# Reshaping a minibinder against a Pelotomaculum endopeptidase

The target, from gamma-D-glutamyl-L-diamino acid endopeptidase 1 of Pelotomaculum: MLQTNPCPPGSSTYTVMAGDSLYLISEKLNVPFTLLYAANRGVDPSNLQIGQVLCIPPNPCTGNTYPLVIEEGFTLSQIGIWYGLTVEEIIAANPGVDPDNLQVGQILCLPVKKR

The starting minibinder, 94 residues long: MSKAKLVAFEFKQAIRELLENHKEGPEKTPEFKELMKEFKKDVKELKFTKKEREELLIFLLVFIDGNKYIYEDEEVVKFFDKLAIILKEILGLN

Predicted starting complex, target first:
Amino acid sequence: MLQTNPCPPGSSTYTVMAGDSLYLISEKLNVPFTLLYAANRGVDPSNLQIGQVLCIPPNPCTGNTYPLVIEEGFTLSQIGIWYGLTVEEIIAANPGVDPDNLQVGQILCLPVKKR
Amino acid sequence: MSKAKLVAFEFKQAIRELLENHKEGPEKTPEFKELMKEFKKDVKELKFTKKEREELLIFLLVFIDGNKYIYEDEEVVKFFDKLAIILKEILGLN
């Protein structure tokens, strides 16, 4: 069977097993859930089929950051509240970001907080 | 903006406020229990369909996953693991 809808470049694949959920798969494979969900948009997360093949995308963020996909209504201030980050920390991790013009679907790389 | 996103926005903020105010055992506080009760009541009163509850859970799992990824604090990670289990139960989802 040839793939007619190729995965993002650099992706591997995962074959769904009994008892899997999309979130559990993200934990098992250590893949940020937002990326896994975004790479498999046509999949019904409530109805995974055993044997179904999922795209496992690479993380586009570097420097030990978490990729967040921007949704309608997101602001840097609100993101900072939800993840315990200052707006300044977010801007520093995302050079060139326009704080007043976040686009739906834009990926923002959230900095990891080390002890 | 969908009602699932609006409920998620409020809930995420309330959870962060709880964590700021309760450094030890936040899930054991009466404030947490009341927040979960209010969350369940809000979802019921707004007449969320199963698909809307699934959408809401997705938004909340992104929030949970992000907080677990960003922090190396074992207490924070344990809290968010418990939260994910509780939310699936409240929303009647697996």

The site is rich in aromatic side chains. The binder's first helix lies against target Phe74, Ile81 and Trp82, while its third runs past target Tyr23, Phe33, Tyr37, Tyr66 and Tyr83. Around these surfaces the target offers acidic Glu27, Asp44, Glu71 and Glu72, and a basic tail from Lys113 to Arg115.

All structures and binding effects here are computed, and would need testing by experiment. Each round makes substitutions in the reference, the best binder so far, beginning with the starting design.

## Round 1

K12I/G66Y is predicted to weaken binding. Binder Ile12 keeps the lysine's contact with target Trp82. The tyrosine replacing glycine in helix 3 meets target Tyr66, Tyr83 and Leu110 and hydrogen-bonds to the Pro111 backbone. But the pose shifts, and binder Phe63 leaves target Trp82, so the added bulk may be displacing existing contacts.

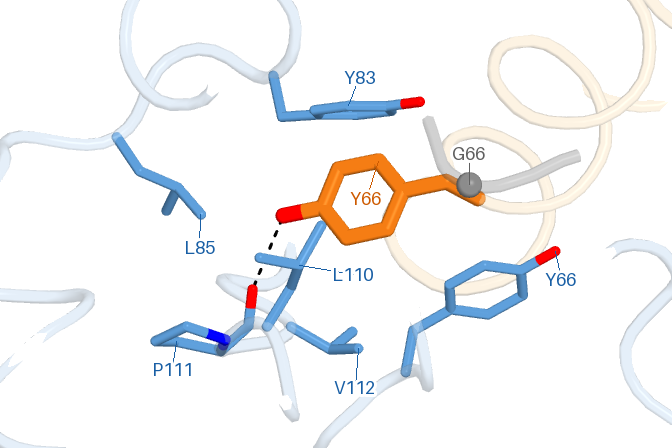
G66Y beside target Tyr66, Tyr83, Leu110 and Pro111, with the old side chain gray, the new one orange and the target's residues blue. Each close-up shows one of several predicted models, with close polar atoms joined by dashes; the text follows the consensus of the predictions, so the two can differ.

## Round 2

With R16N/L61A/I70V, the modelled interface deteriorates. Binder Asn16 gains a hydrogen bond to the target's Trp82 backbone, but both helix 3 substitutions remove hydrophobic surface. Binder Ala61 no longer reaches target Tyr23, and binder Val70 keeps its backbone bond to target Lys113 while losing contact with Tyr83 and Val112. Thinner packing is a plausible cause.

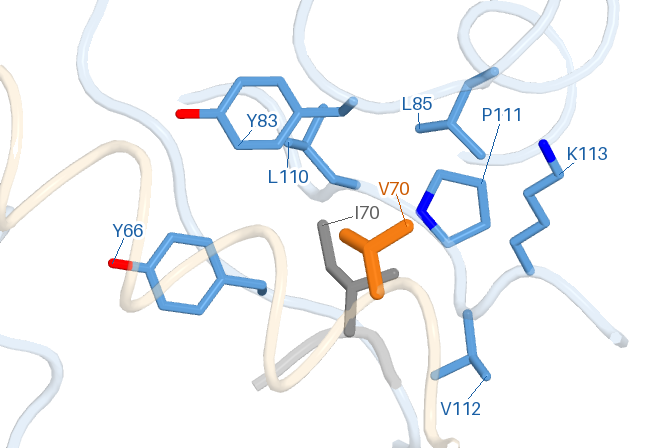
I70V among target Tyr83, Leu85, Leu110, Val112 and Lys113.

## Round 3

The I58E/Y71R variant is predicted to bind worse. Binder Glu58 touches the same target residues as the isoleucine, Phe33, Tyr37 and Pro45, but puts a charge on a largely nonpolar patch. Binder Arg71 keeps the hydrogen bonds to the target's Tyr83 and Gly84 backbone, yet loses the tyrosine's packing against Tyr83. Either could be costly.

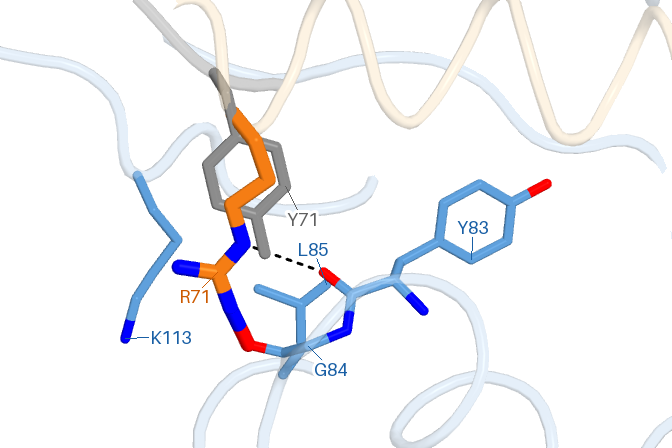
Y71R next to target Tyr83, Gly84 and Lys113.

## Round 4

E72K/D73N leaves predicted binding about the same. Reversing the charge at binder position 72 removes its salt bridge to target Lys114, and neither residue at binder position 73 holds a lasting contact. The bridge looks dispensable, although a new one from binder Lys5 to target Glu72 may compensate.

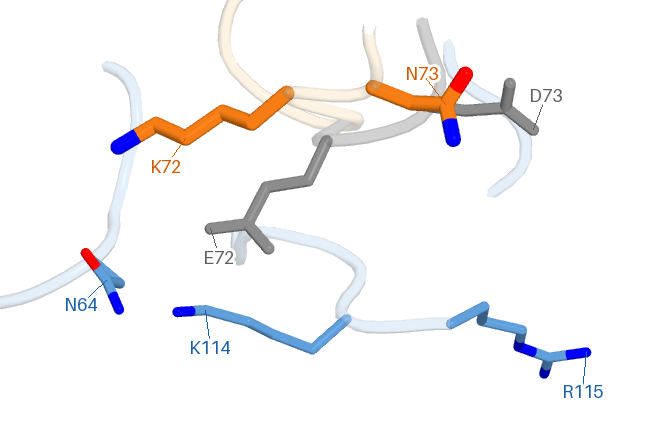
E72K/D73N near target Asn64, Lys114 and Arg115.

## Round 5

K51R/E54D/N67K is predicted to destabilize the complex severely. Binder Arg51 loses the lysine's salt bridge to target Asp44, and the shorter Asp54 loses the hydrogen bond to target Ser46. Binder Lys67 keeps the asparagine's contacts with target Trp82 and Tyr83, but nearby, binder Arg16 comes away from target Trp82. These losses do not clearly explain so large a drop.

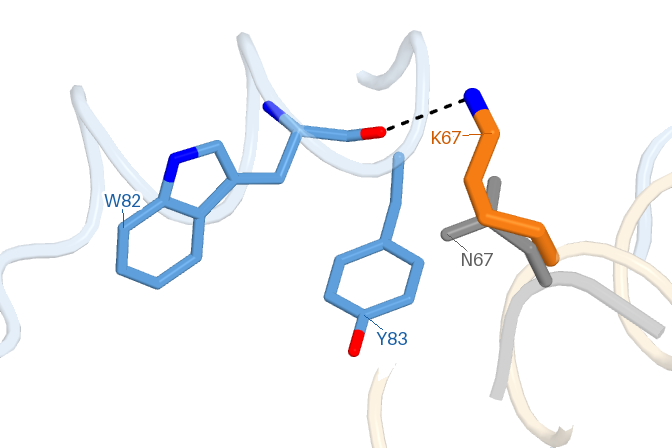
N67K against target Trp82 and Tyr83.

## Round 6

The modelled interface deteriorates sharply with F9Y/R16Q/F63L. All three binder positions originally touch target Trp82. Binder Tyr9 still does, but loses target Gly73 and Phe74; binder Gln16 disengages; and binder Leu63 meets target Trp82 and Tyr83. Binder Tyr71 also loses its hydrogen bonds to the target backbone. The cluster around the tryptophan seems sensitive to being remodelled all at once.

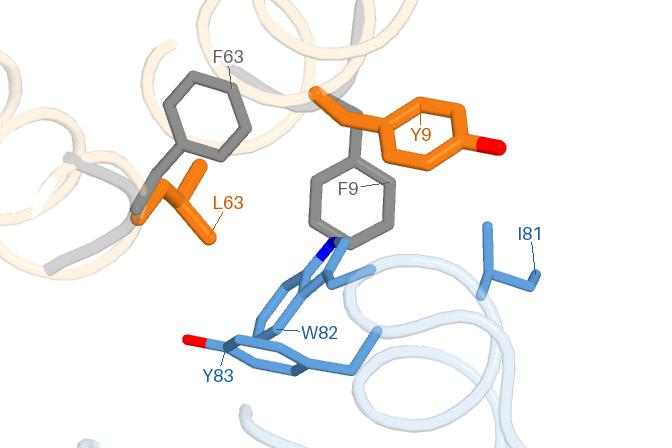
F9Y/F63L near target Ile81, Trp82 and Tyr83, with the old binder laid onto the new pose.

## Round 7

I58T/E72Y has little effect on predicted binding. Binder Thr58, β-branched like isoleucine but smaller, stays against target Phe33 and Tyr37 and gives up Pro45. Binder Tyr72 only grazes target Lys114, again suggesting that the salt bridge there matters little. Neither substitution is kept.

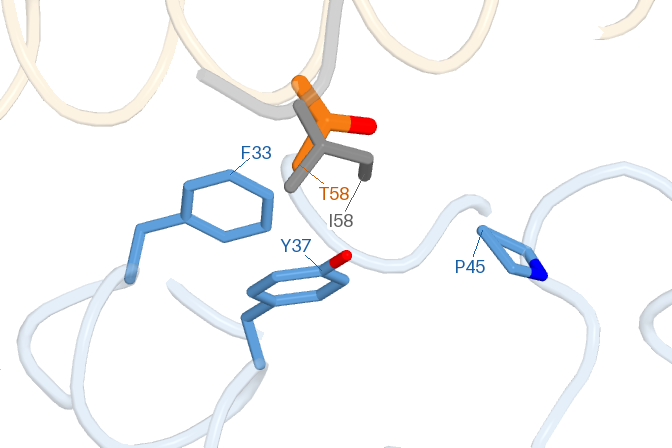
I58T beside target Phe33, Tyr37 and Pro45.

## Round 8

K5L/F9L/K68N is predicted to weaken binding. Binder Leu5 trades a salt bridge with target Glu71 for simple contact with Glu72, and binder Asn68 cannot replace the bridge to target Glu27. Binder Leu9 keeps target Phe74 and Trp82 but loses Gly73. Reduced charge pairing and the missing ring are both candidate causes.

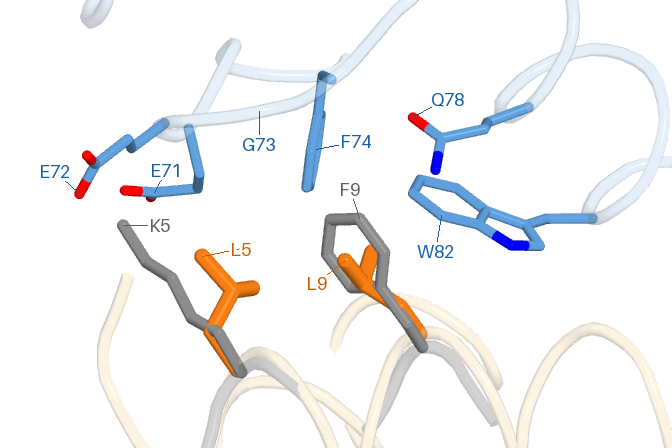
F9L/K5L near target Glu71, Glu72, Gly73, Phe74 and Trp82.

## Round 9

E54F/G66P/Y71R is predicted to bind far worse. No reliable placement of the binder emerges, so new contacts cannot be read. Proline lacks a backbone NH and may well disrupt helix 3, but the variant also removes the side chains that hydrogen-bonded to target Ser46 and rested against target Tyr83.

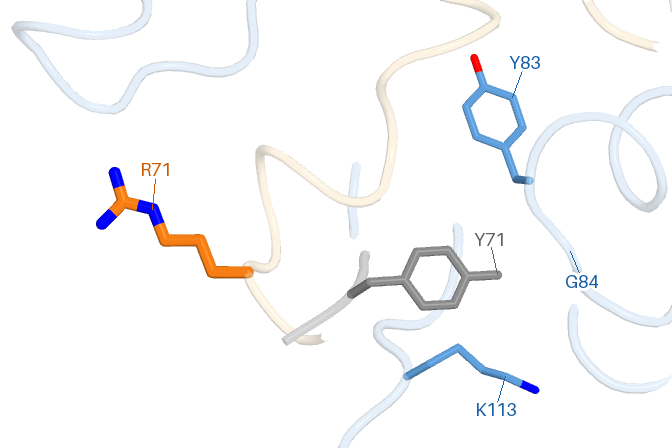
Y71R near target Tyr83, Gly84 and Lys113, with the variant laid onto the earlier design's pose.

## Round 10

F63V/Y71L is predicted to destabilize the complex. Binder Val63 still touches target Trp82, though with a much smaller side chain. Binder Leu71 cannot make the tyrosine's hydrogen bonds to the target's Tyr83 and Gly84 backbone, and only brushes the surface. That loss is the most visible, but the two effects are not separated.

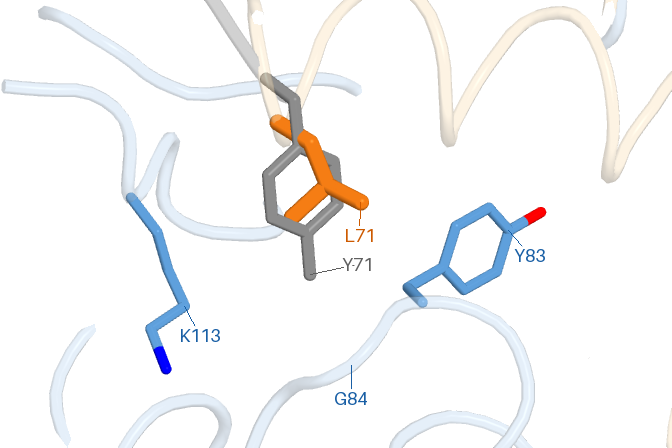
Y71L beside target Tyr83, Gly84 and Lys113.

## Round 11

With L19V/I58T, the modelled interface is about as good as the reference. Binder position 19 stays off the target, and binder Thr58 again keeps target Phe33 and Tyr37 without Pro45. Threonine appears tolerated here, but the starting design remains the reference.

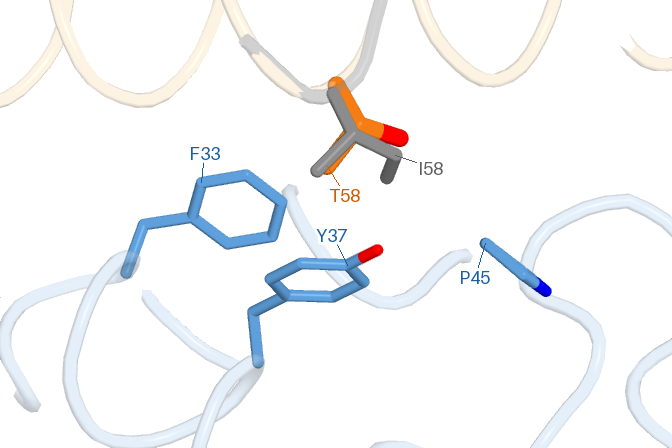
I58T facing target Phe33, Tyr37 and Pro45.

## Round 12

Q13A/F59K is predicted to strengthen binding. In helix 1, binder Ala13 gives up the glutamine's hydrogen bond to target Gln78 and most of its contact with Ile81. In helix 3, Lys59 replaces a phenylalanine that had no lasting partner and forms a salt bridge with target Glu71. That pairing is the likelier source of the gain, though the smaller alanine may help. Both substitutions enter the reference.

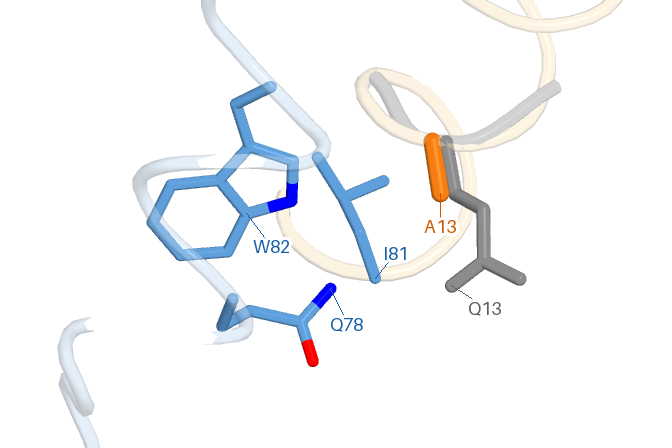
Q13A near target Gln78, Ile81 and Trp82.

## Round 13

R16K/E54K/I58T is predicted to bind worse than the new reference. Binder Lys54 turns a like-charge approach to target Asp44 into a salt bridge, at the price of the Ser46 hydrogen bond. Binder Lys16 touches target Trp82 and Tyr83, and Thr58 behaves as before. Binder Lys5 loses a hydrogen bond to the target's Glu72 backbone, but the contacts do not readily explain the decline.

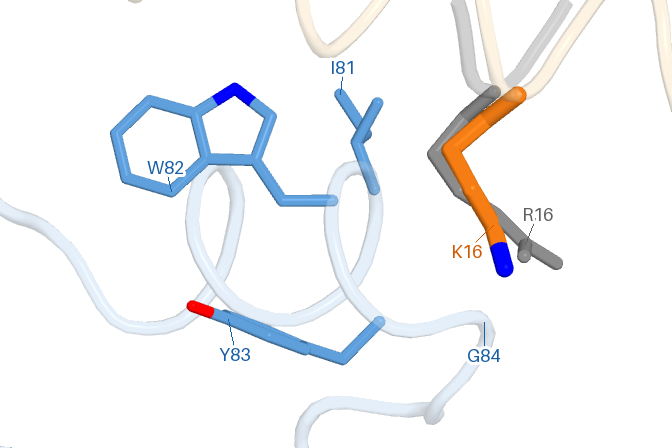
R16K beside target Ile81, Trp82, Tyr83 and Gly84.

## Round 14

With E54K/I58T/Y69K, the modelled interface improves. Binder Lys54 again pairs with target Asp44, and binder Thr58 sits against target Phe33 and Tyr37. Binder Lys69 gives up the tyrosine's contact with target Val112 but keeps touching target Tyr66 and adds a hydrogen bond to it. The contrast with round 13 points toward Y69K, although that round also changed Arg16, so the credit belongs to the combination. All three are carried forward.

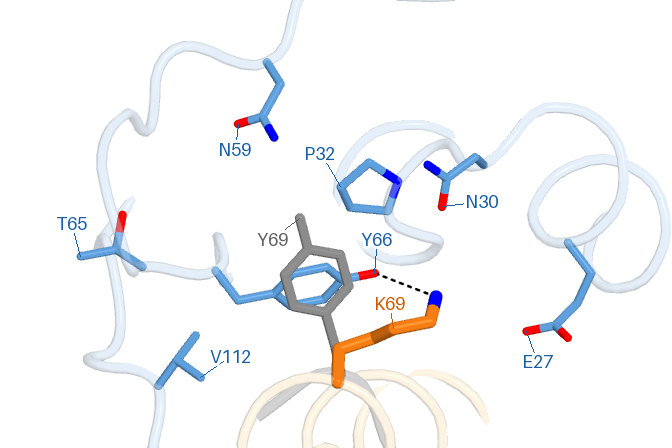
Y69K near target Glu27, Pro32, Tyr66 and Val112.

## Round 15

K59E/V62T/Y71W is predicted to weaken binding. Binder Glu59 touches target Phe74 but forfeits the salt bridge to Glu71. The more polar Thr62 loosens the valine's hold on target Phe33 and Thr34. Binder Trp71 keeps the hydrogen bond to the target's Tyr83 backbone, losing the one to Gly84 and the packing against Tyr83. Each could contribute.

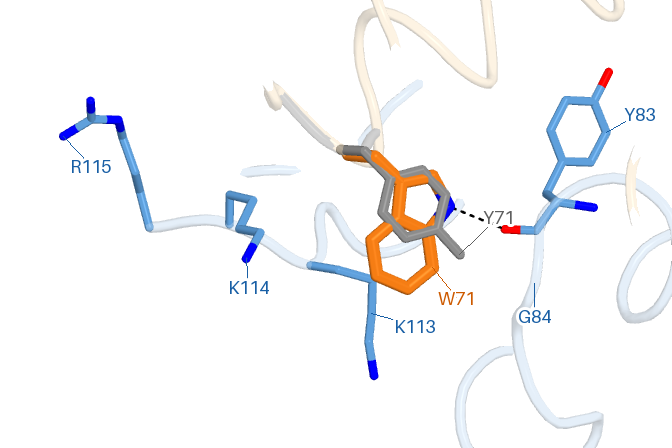
Y71W beside target Tyr83, Gly84 and Lys113.

## Round 16

Predicted binding hardly moves with R16K/F39L, and the reference stands. Binder Lys16 keeps target Trp82 and Tyr83 while losing Gly84, and position 39, in helix 2, stays clear of the target. The arginine's guanidinium group therefore seems unnecessary in this background.

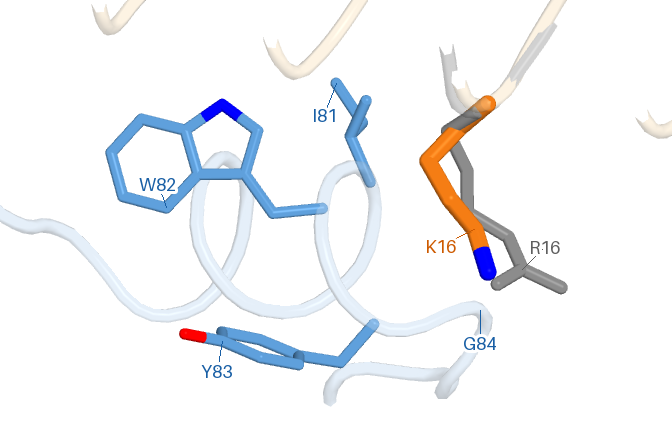
R16K against target Trp82, Tyr83 and Gly84.

## Round 17

R16H/E72G/D73E is predicted to bind about as well as the reference. Binder His16 lies against target Trp82 and Tyr83 and hydrogen-bonds to the Gly84 backbone. Binder Gly72 drops the salt bridge to target Lys114, whose backbone now bonds to that of binder Ile70, and binder Glu73 finds no partner. Binder Lys69 loses its hydrogen bond to target Tyr66, so that bond alone is unlikely to explain round 14.

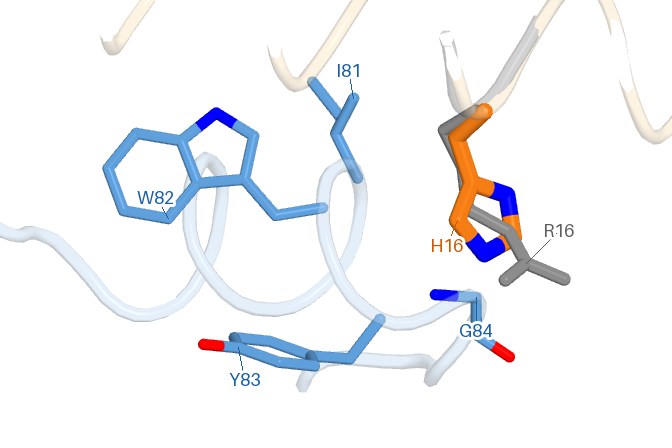
R16H next to target Trp82, Tyr83 and Gly84.

## Round 18

A13H/R16K/K68Q is predicted to weaken binding greatly. Binder His13 restores bulk against target Ile81, while binder Lys16 now touches only target Trp82. Binder Gln68 loses the salt bridge to target Glu27. Since R16K was tolerated in round 16, suspicion falls on crowding at position 13 or the missing charge at 68, which round 8 also removed.

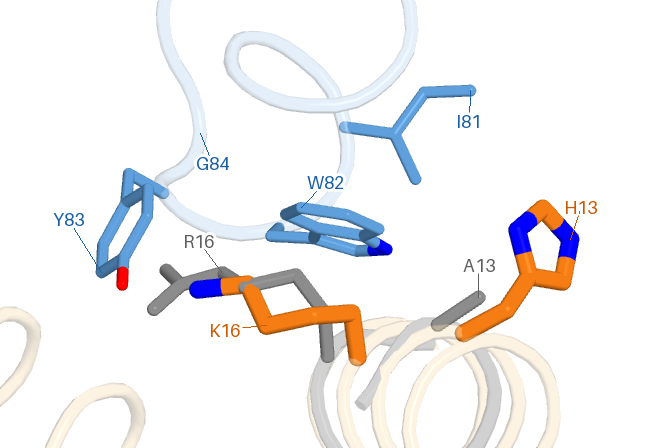
R16K/A13H beside target Ile81, Trp82, Tyr83 and Gly84.

## Round 19

R16K/E20M/E72G leaves the predicted stability of the complex essentially unchanged. Binder Lys16 holds target Trp82 and Tyr83, and binder Met20, like the glutamate, stays off the interface. With Gly72, the salt bridge to target Lys114 again gives way to a backbone bond from binder Ile70. The reference is retained.

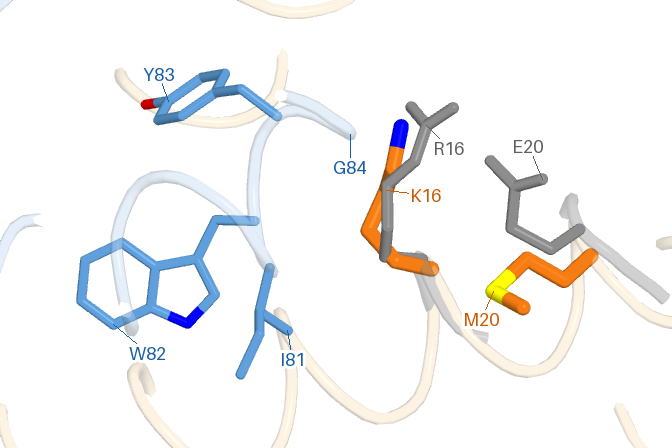
R16K/E20M near target Ile81, Trp82, Tyr83 and Gly84.

## The resulting design

The best design is that of round 14, carrying Q13A/E54K/I58T/F59K/Y69K. It has a confidently modelled interface and is predicted to bind better than the starting design.

Its sequence: MSKAKLVAFEFKAAIRELLENHKEGPEKTPEFKELMKEFKKDVKELKFTKKERKELLTKLLVFIDGNKKIYEDEEVVKFFDKLAIILKEILGLN

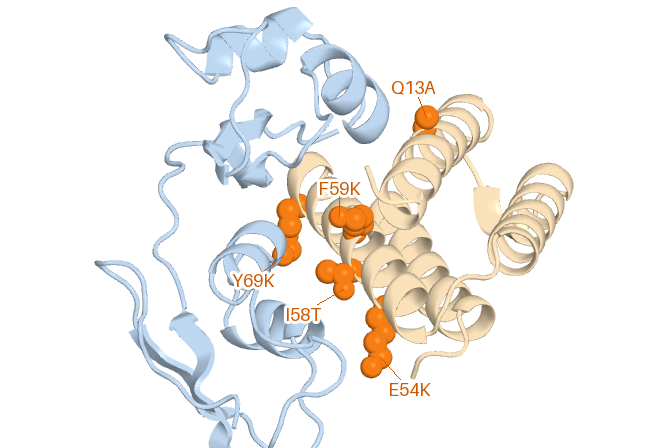
The whole final complex, with the target pale blue, the binder pale orange and the side chains that differ from the start as orange spheres.

## What this target wants

Substitutions always came in groups, so these preferences are inferred. The predictions favor keeping binder Phe9 and Phe63 against target Trp82, binder Leu61 and Val62 on target Phe33, and binder Ile70 against target Tyr83 and Leu110. Binder Tyr71 combines packing with hydrogen bonds to the target backbone, and every variant replacing it fared worse. Binder Asp65 and Asn67 add further backbone-directed bonds, though Asp65 was never varied.

Around this core, the predictions favor lysines facing the target's acids: binder positions 5, 54, 59 and 68 pair with target Glu72, Asp44, Glu71 and Glu27, respectively. The best design also has Lys69 against target Tyr66 and a small residue at binder position 13. There is latitude at binder position 16 (arginine, lysine or histidine), at 58 (isoleucine or threonine) and in the loop at 72 and 73.

The predictions argue against tyrosine or proline in place of binder Gly66, acids at binder positions 58 or 59, removing the charge of Lys68, and trimming the hydrophobic side chains that cover the target's aromatic rings.